Scientist: The target is a DUF371 domain-containing protein from a Candidatus Dojkabacteria bacterium: MEEQRKQYMFSCYGHPNILAKHVKTIEFTKDADLTERGDCIVGINSDFDINELKNFSKKVKFICSVIDPETGEKLQSEFKCFVNPDFSSDHEIVLRKSHFDSGRTFGFNLNRGANNLDRRMVELLKNPNQKMEVTIVEGWY

The starting design is a 78-residue minibinder: NRLREARELLTELEDLLNDLEDEESYAERRYRRNGGDSESARAYFAYRAIIAALRSQIAIVRREVERLEAFLAREEQQ

Backbone model:
């Protein structure tokens, strides 16, 4: 019985400078602009609400989805981490393989970095109009 | 032992550097967005200073790893 799992969905957008090459970190930001130095950032202009994010504990899964506008195909990538109870950022979500404890760090012990985002998704995310939906699910596993 | 420990330390320092560089990038964005206010400036330049020191330490540990690897390679040929 898989009912009553906490989940929350937010949206973010692409940018020509999304590289998604970082091996240890994934980031979603509310910033409207991005340089190539931000190689862990996979989405900008994010609309997440810190109050919703703070409802999560223990283990979570991030399901990142885009729809290819030419084919209608849904592409997904999943990431797993442990929630940082000290998370306090209203502007950034950072998932790290390490246990570096900062207010921006939403998740520790990340299983795969930004470089594991599906390369077809990364190509679509070069377009600033490309929407990515991110679903956070608690208790998976 | 000594090589394993040096490699583990190098990995730990490189992981820390990666996290600090991510935080420095964020601090830089805030510093420029906020017009260089003193709180944002303090955070940004503190990360820059810490990162510079950490890079120096990484270089030292990396040289030790390379020294130990070369030493063991020569012992295996004898």
């Amino acid at each position: 019985m898989e009912e009553q799992r906490k989940q929350y969905m937010f949206s973010c957008y692409g940018h020509p400078n999304i590289l998604a090459k970082h091996v240890k970190t994934i980031e979603f930001t509310k910033d409207a602009d991005l340089t190539e130095r931000g190689d862990c950032i996979v989405g900008i202009n994010s609309d997440f609400d810190i109050n919703e994010l703070k409802n999560f504990s223990k283990k979570v899964k991030f399901i990142c989805s885009v729809i290819d506008p030419e084919t209608g195909e849904k592409l997904q990538s999943e990431f797993k981490c442990f929630v940082n109870p000290d998370f306090s950022s209203d502007h950034e979500i950072v998932l790290r393989k390490s246990h570096f404890d900062s207010g921006r760090t939403f998740g520790f012990n990340l299983n795969r970095g930004a470089n594991n985002l599906d390369r077809r998704m990364v190509e679509l995310l070069k377009n600033p109009n490309q929407k990515m939906e991110v679903t956070i699910v608690e208790g998976w596993y | 032992n000594r090589l394993r420990e040096a490699r583990e330390l190098l990995t730990e320092l490189e992981d820390l550097l990666n996290d600090l560089e991510d935080e420095e990038s964020y601090a830089e964005r805030r510093y420029r967005r906020n017009g260089g206010d003193s709180e944002s400036a303090r955070a940004y330049f503190a990360y820059r200073a810490i990162i510079a020191a950490l890079r120096s330490q990484i270089a030292i540990v990396r040289r030790e790893v390379e020294r130990l690897e070369a030493f063991l390679a020569r012992e295996e040929q004898q």

How does it sit?

Colleague: All structures and binding outcomes here are computer predictions, not measurements. The binder lays its first helix across target strands and loops. Its D15 pairs with target K24, and N18 hydrogen-bonds to target H22. Binder D19, D22 and E23 gather around target R96 and R104, while L16, D19, L20 and E23 rest against target F100. Further along, binder Y26 lies against target E92 and R104, R29 pairs with target E27, D31 and E92, and R33 also reaches D31.

Scientist: Is E12Q, in the first helix, a neutral change for predicted binding?

Colleague: Yes, neutral. Neither glutamate nor glutamine keeps in contact with the target, so removing the charge seems to matter little. The starting design remains the parent, the best so far, on which each mutant is built.

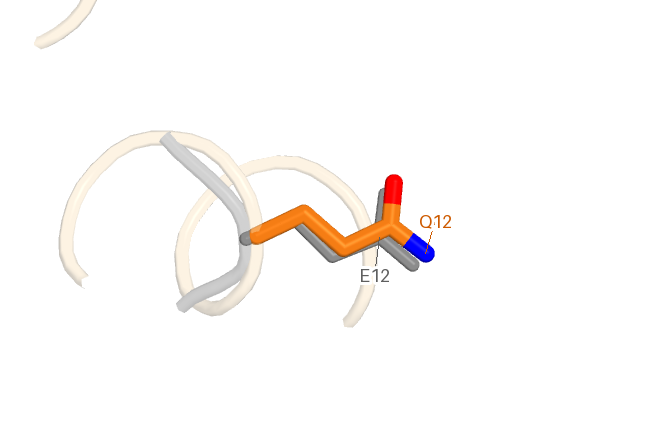
E12Q, with no target residue near enough to draw; close-ups show old side chains in gray, new ones in orange and target residues in blue. The close-ups each come from a single predicted structure, whose polar contacts are dashed; the text follows the consensus of the predictions, so the two can differ.

Scientist: Would you classify the D19L and E23L double mutant as affinity-enhancing, affinity-reducing or neutral?

Colleague: Affinity-reducing, by prediction, so it is dropped. Both acids form salt bridges with target R96; D19 also hydrogen-bonds to target S98, and E23 pairs with target R104. With leucines, the binder has no reliable placement. Leucine might suit the target's F100 ring, but it cannot complement the arginines. The two substitutions' effects can't be separated.

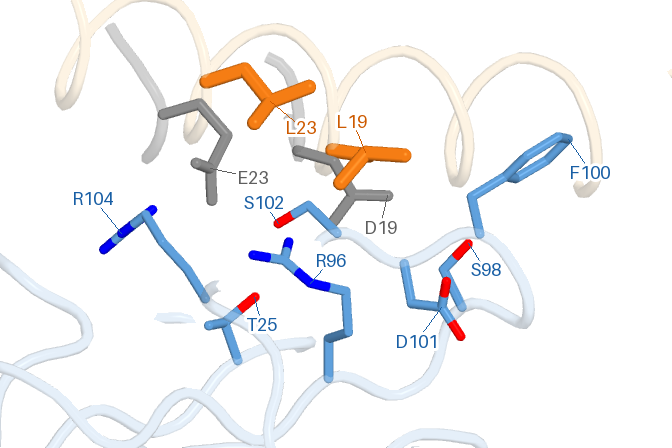
D19L and E23L with target R96, S98, F100 and R104.

Scientist: Does S25H impair predicted binding?

Colleague: No, it improves it. The serine makes no lasting contact, whereas histidine lies against R37 in a target loop. The larger ring probably spans a gap that serine leaves open. This mutant becomes the parent.

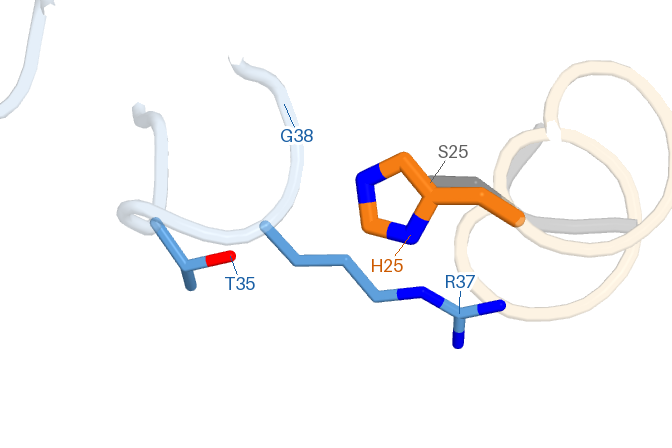
S25H with target T35, R37 and G38.

Scientist: Is the expected effect of E12R on affinity enhancing, neutral or detrimental?

Colleague: Neutral, and the parent stays. Arginine finds no target partner either. Negative, uncharged and positive side chains fare alike here, which fits a position outside the interface.

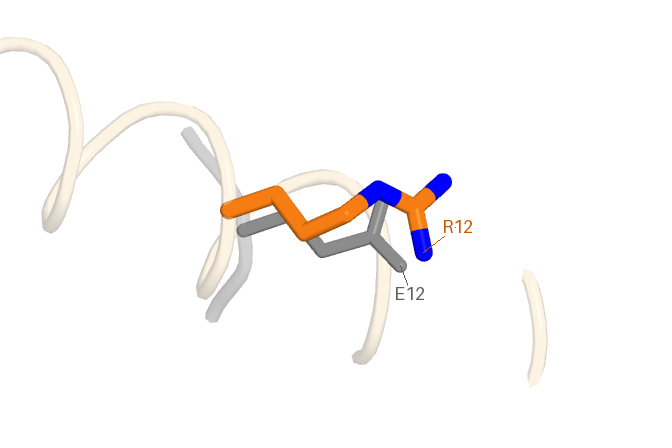
E12R, with no target residue close enough to show.

Scientist: Is R29H neutral as far as modelled binding goes?

Colleague: No, it's detrimental, and isn't kept. Although it sits near the positive target R104, the arginine bridges target E27, D31 and E92. With histidine, the binder's position becomes uncertain. A shorter, mostly uncharged ring presumably cannot serve that acidic cluster.

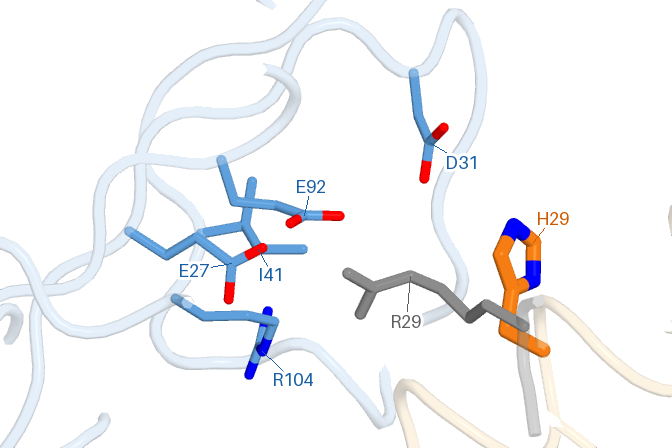
R29H with target E27, D31, E92 and R104.

Scientist: How would you classify R29N for predicted affinity?

Colleague: Affinity-reducing, so arginine stays. Again no dependable binding arrangement emerges. Asparagine can hydrogen-bond, but both replacements lack arginine's reach and full charge, suggesting that polarity alone is insufficient.

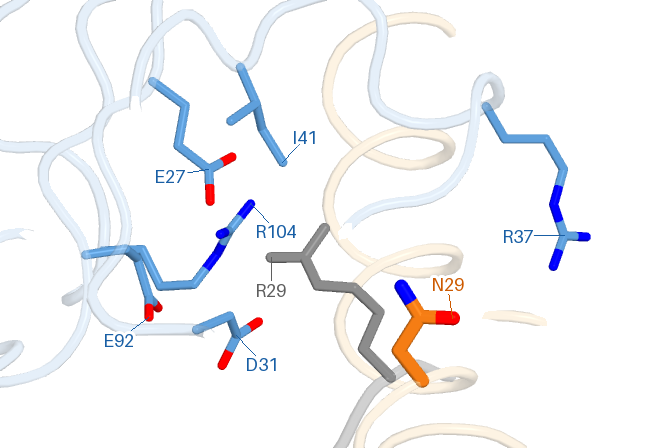
R29N with target E27, D31, R37, E92 and R104.

Scientist: Is Y26R expected to impair binding?

Colleague: Yes, binding is impaired, and the parent stands. Its tyrosine hydrogen-bonds to target E92 and nestles against both E92 and R104. With arginine, the binder has no convincing fit. It could in principle pair with E92, but it probably suffers from losing the ring and bringing positive charge beside R104.

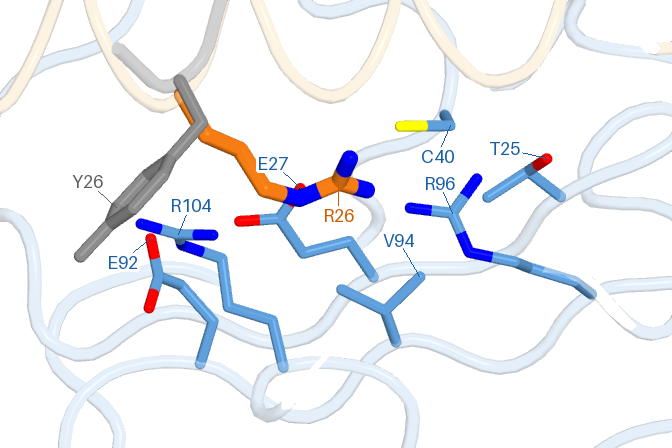
Y26R with target E27, E92, V94, R96 and R104.

Scientist: Classify the computed effect of E23Q together with Y26H.

Colleague: Detrimental, so neither is kept. Glutamine still touches target F100, but its links to target R96 and R104 are hydrogen bonds where glutamate makes salt bridges. Histidine stays against target E92 and R104, hydrogen-bonding to both. Binder D22 also rearranges, trading its bond to target H22 for a salt bridge with R104 and closeness to the target's acidic E27. Lost charge pairing, the smaller ring or both could be responsible.

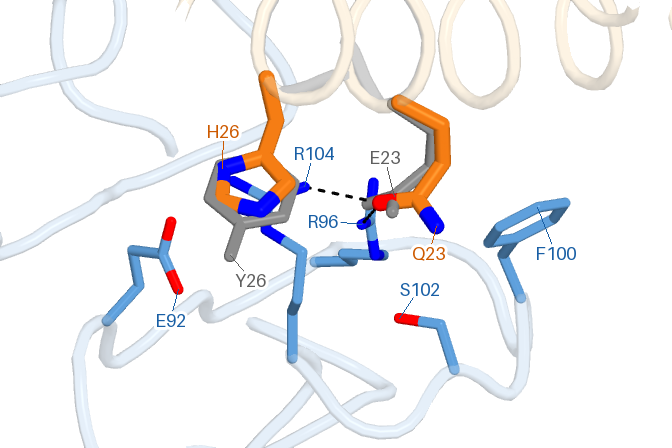
E23Q and Y26H with target E92, R96, F100 and R104.

Scientist: Is R33H a neutral change in the predictions?

Colleague: No, it's beneficial, and it joins the parent. Arginine's salt bridge to target D31 disappears, and histidine holds no regular contact in this mutant. However, binder R30 now pairs with D31 and binder E23 gains a hydrogen bond to target S102, though binder D22 sits near the similarly charged target E27. The benefit may come indirectly from that resettling.

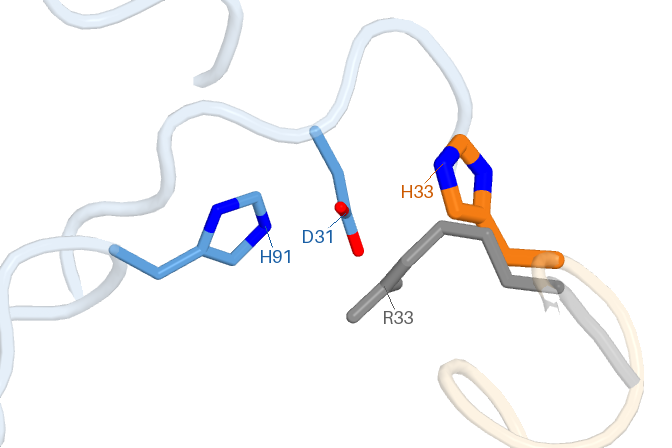
R33H with target D31 and H91.

Scientist: Is H33K predicted to be affinity-enhancing, affinity-reducing or neutral?

Colleague: Neutral, so histidine stays. Lysine restores a salt bridge to target D31 without a clear gain. That bridge seems dispensable, and since lysine does about as well as histidine, simply removing positive charge doesn't explain the improvement over arginine.

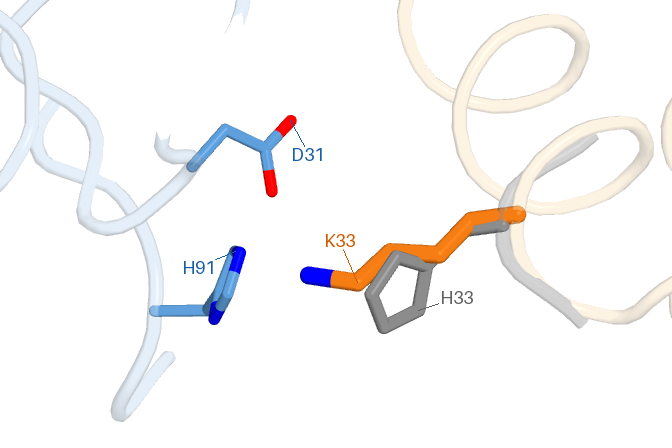
H33K with target D31 and H91.

Scientist: Does R30Q impair modelled binding?

Colleague: Yes, and it is set aside. Arginine pairs with target D31, while glutamine only grazes target D31 and H91. With R33 already gone, this charge pair probably matters.

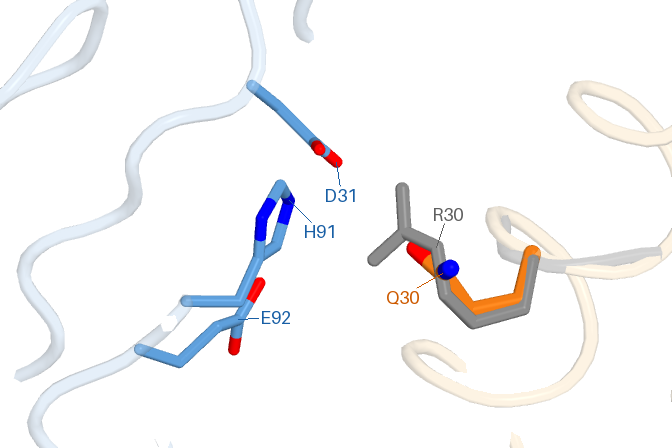
R30Q with target D31, H91 and E92.

Scientist: What is the expected effect of L20S on affinity?

Colleague: Neutral, and the parent keeps leucine. Serine gives up leucine's contact with target F100. Binder E23 loses its bond to target S102, and binder D22 loses its bond to target H22 but escapes the nearby charge of target E27. These changes may offset one another, or the other residues around F100 may suffice.

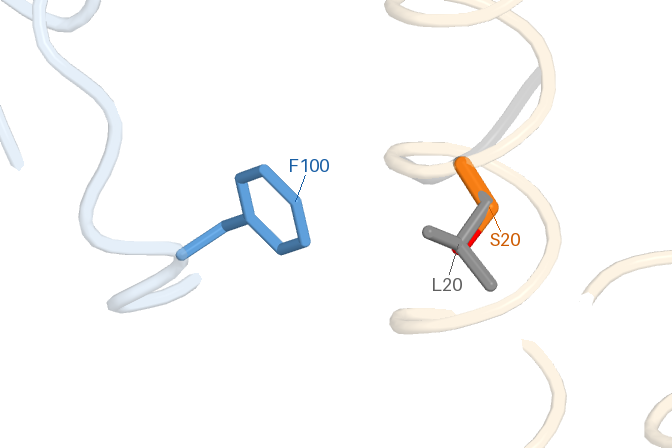
L20S with target F100.

Scientist: Is D22N combined with V61A neutral for predicted binding?

Colleague: No, it's beneficial, and both enter the parent. The aspartate hydrogen-bonds to target H22 and T25 but lies near the negative E27. Asparagine instead hydrogen-bonds to target E27, R96 and R104, retaining the backbone bond to R104. An amide both donates and accepts hydrogen bonds, which should suit such mixed charges. Position 61, in the second helix, is off the interface with either residue. The contacts point toward D22N, but neither substitution is tested alone.

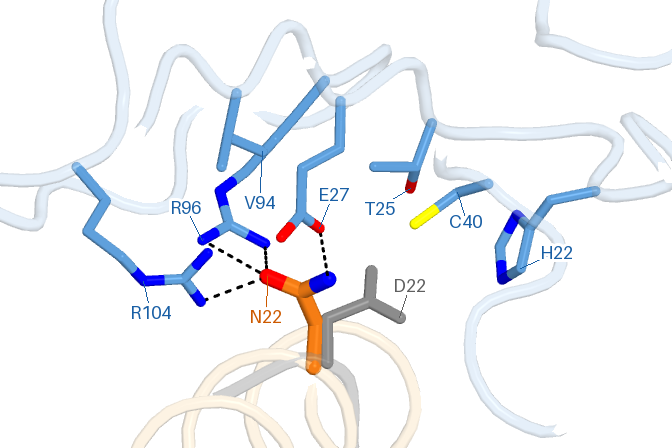
D22N with target H22, T25, E27, R96 and R104.

Scientist: Classify the mutant carrying T11N and R48V by computed affinity.

Colleague: Neutral, so the parent is unchanged. Position 11 is in the first helix and 48 in the second, and neither engages the target before or after.

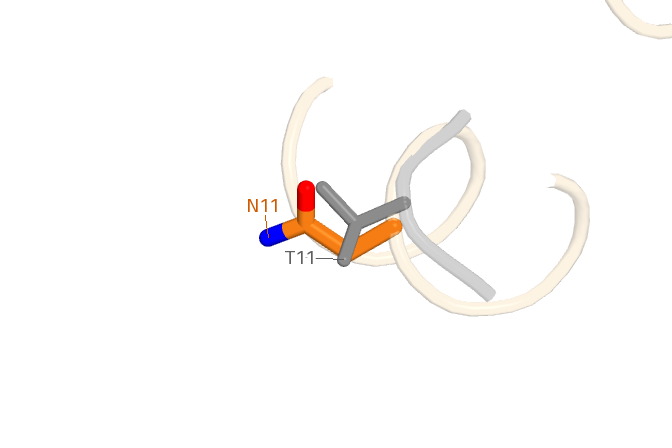
T11N, with no target residue within drawing range.

Scientist: Do H25F and R30N together impair predicted binding?

Colleague: Yes, severely, and both are discarded. Phenylalanine still lies against target R37, but asparagine loses arginine's salt bridge to target D31. Binder E21 and N22 lose backbone hydrogen bonds to target R37 and R104, respectively, and binder R29 loses target E27. R30Q suggests that losing the arginine contributes, though phenylalanine may also unsettle the fit.

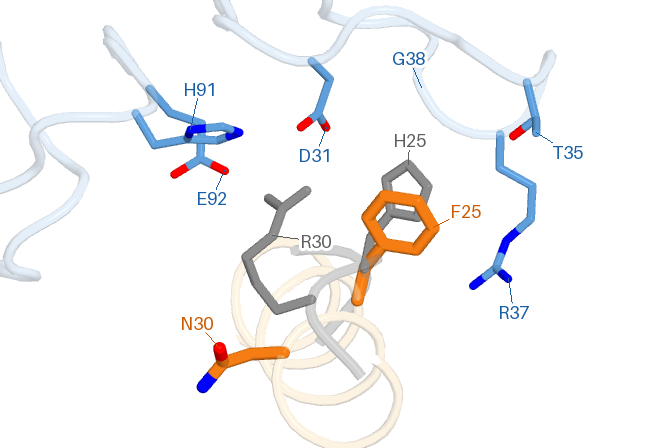
H25F and R30N with target D31, R37, H91 and E92.

Scientist: Is T11N alone expected to be enhancing, neutral or detrimental?

Colleague: Neutral, and it isn't retained. Neither threonine nor asparagine engages the target. This also suggests that T11N and R48V aren't masking opposite effects when combined.

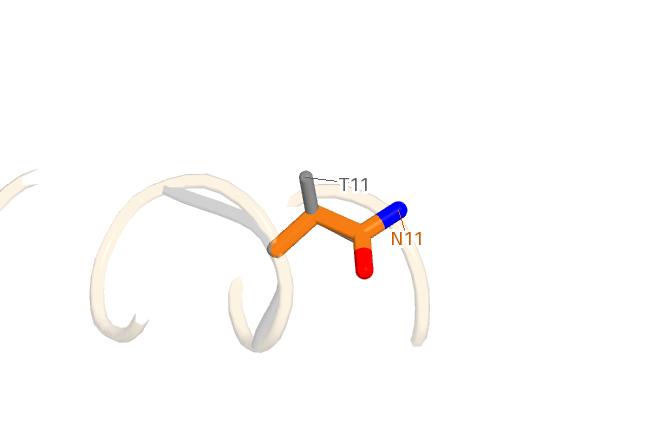
T11N alone, without any target residue near enough to appear.

Scientist: Is N22E with H25Q a neutral change for modelled binding?

Colleague: No, it's strongly detrimental, and the parent stands. Glutamate pairs with target R96 and hydrogen-bonds to target H22 and T25, but gives up asparagine's side-chain bonds to target E27 and R104. Glutamine still touches target R37, yet binder E21 loses its backbone bond to R37, and binder E23 its bond to target S102. Returning an acid near E27 may hurt, as may removing the ring; this pair can't distinguish them.

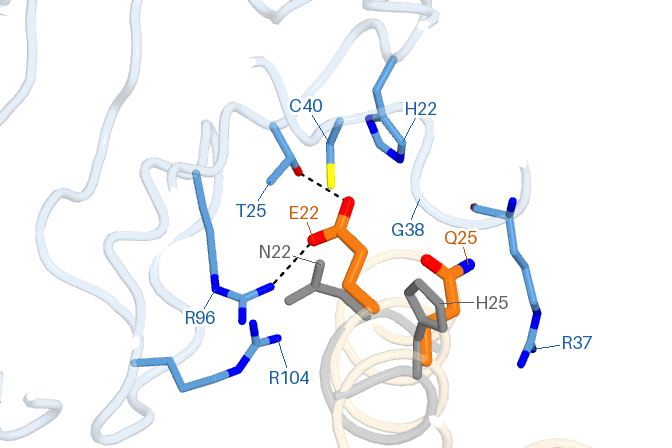
N22E and H25Q with target H22, T25, R37, R96 and R104.

Scientist: Which design comes out best overall?

Colleague: The one carrying D22N, S25H, R33H and V61A: NRLREARELLTELEDLLNDLENEEHYAERRYRHNGGDSESARAYFAYRAIIAALRSQIAIARREVERLEAFLAREEQQ

Its predicted binding is far better than the starting design's, with a confidently modelled interface. Here binder E24 and E28 also form salt bridges with target R37, and binder H33 hydrogen-bonds to target D33.

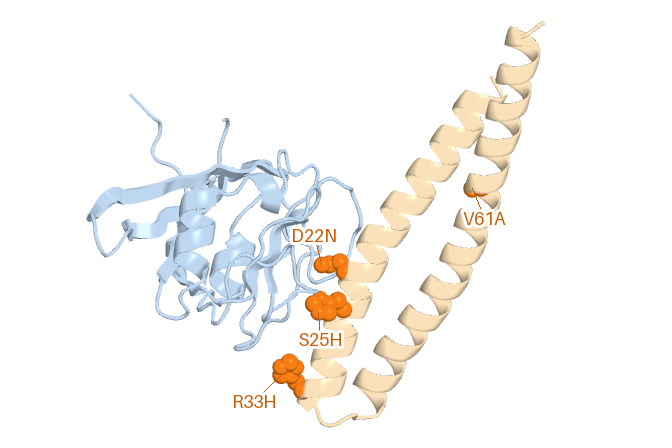
The final complex, with the target in pale blue, the binder in pale orange and side chains that differ from the start as orange spheres.

Scientist: So what does this target want from a binder?

Colleague: The predictions favor a helix matched to its alternating patches of charge. That means acids at binder 19 and 23 facing target R96 and R104, though the evidence comes from double mutants, and arginines at binder 29 and 30 facing target E27, D31 and E92. Between those patches they favor tyrosine at 26 and, more tentatively, asparagine at 22. Histidine at 25 suits target R37. Position 33 does better with histidine or lysine than arginine, while 11, 12, 20 and 48 tolerate the substitutions tried.

They disfavor replacing both acids with leucine, putting arginine at 26, or using shorter, uncharged residues at 29 or 30. They also caution against an acid at 22 beside target E27, and against assuming that an extra salt bridge will improve predicted binding.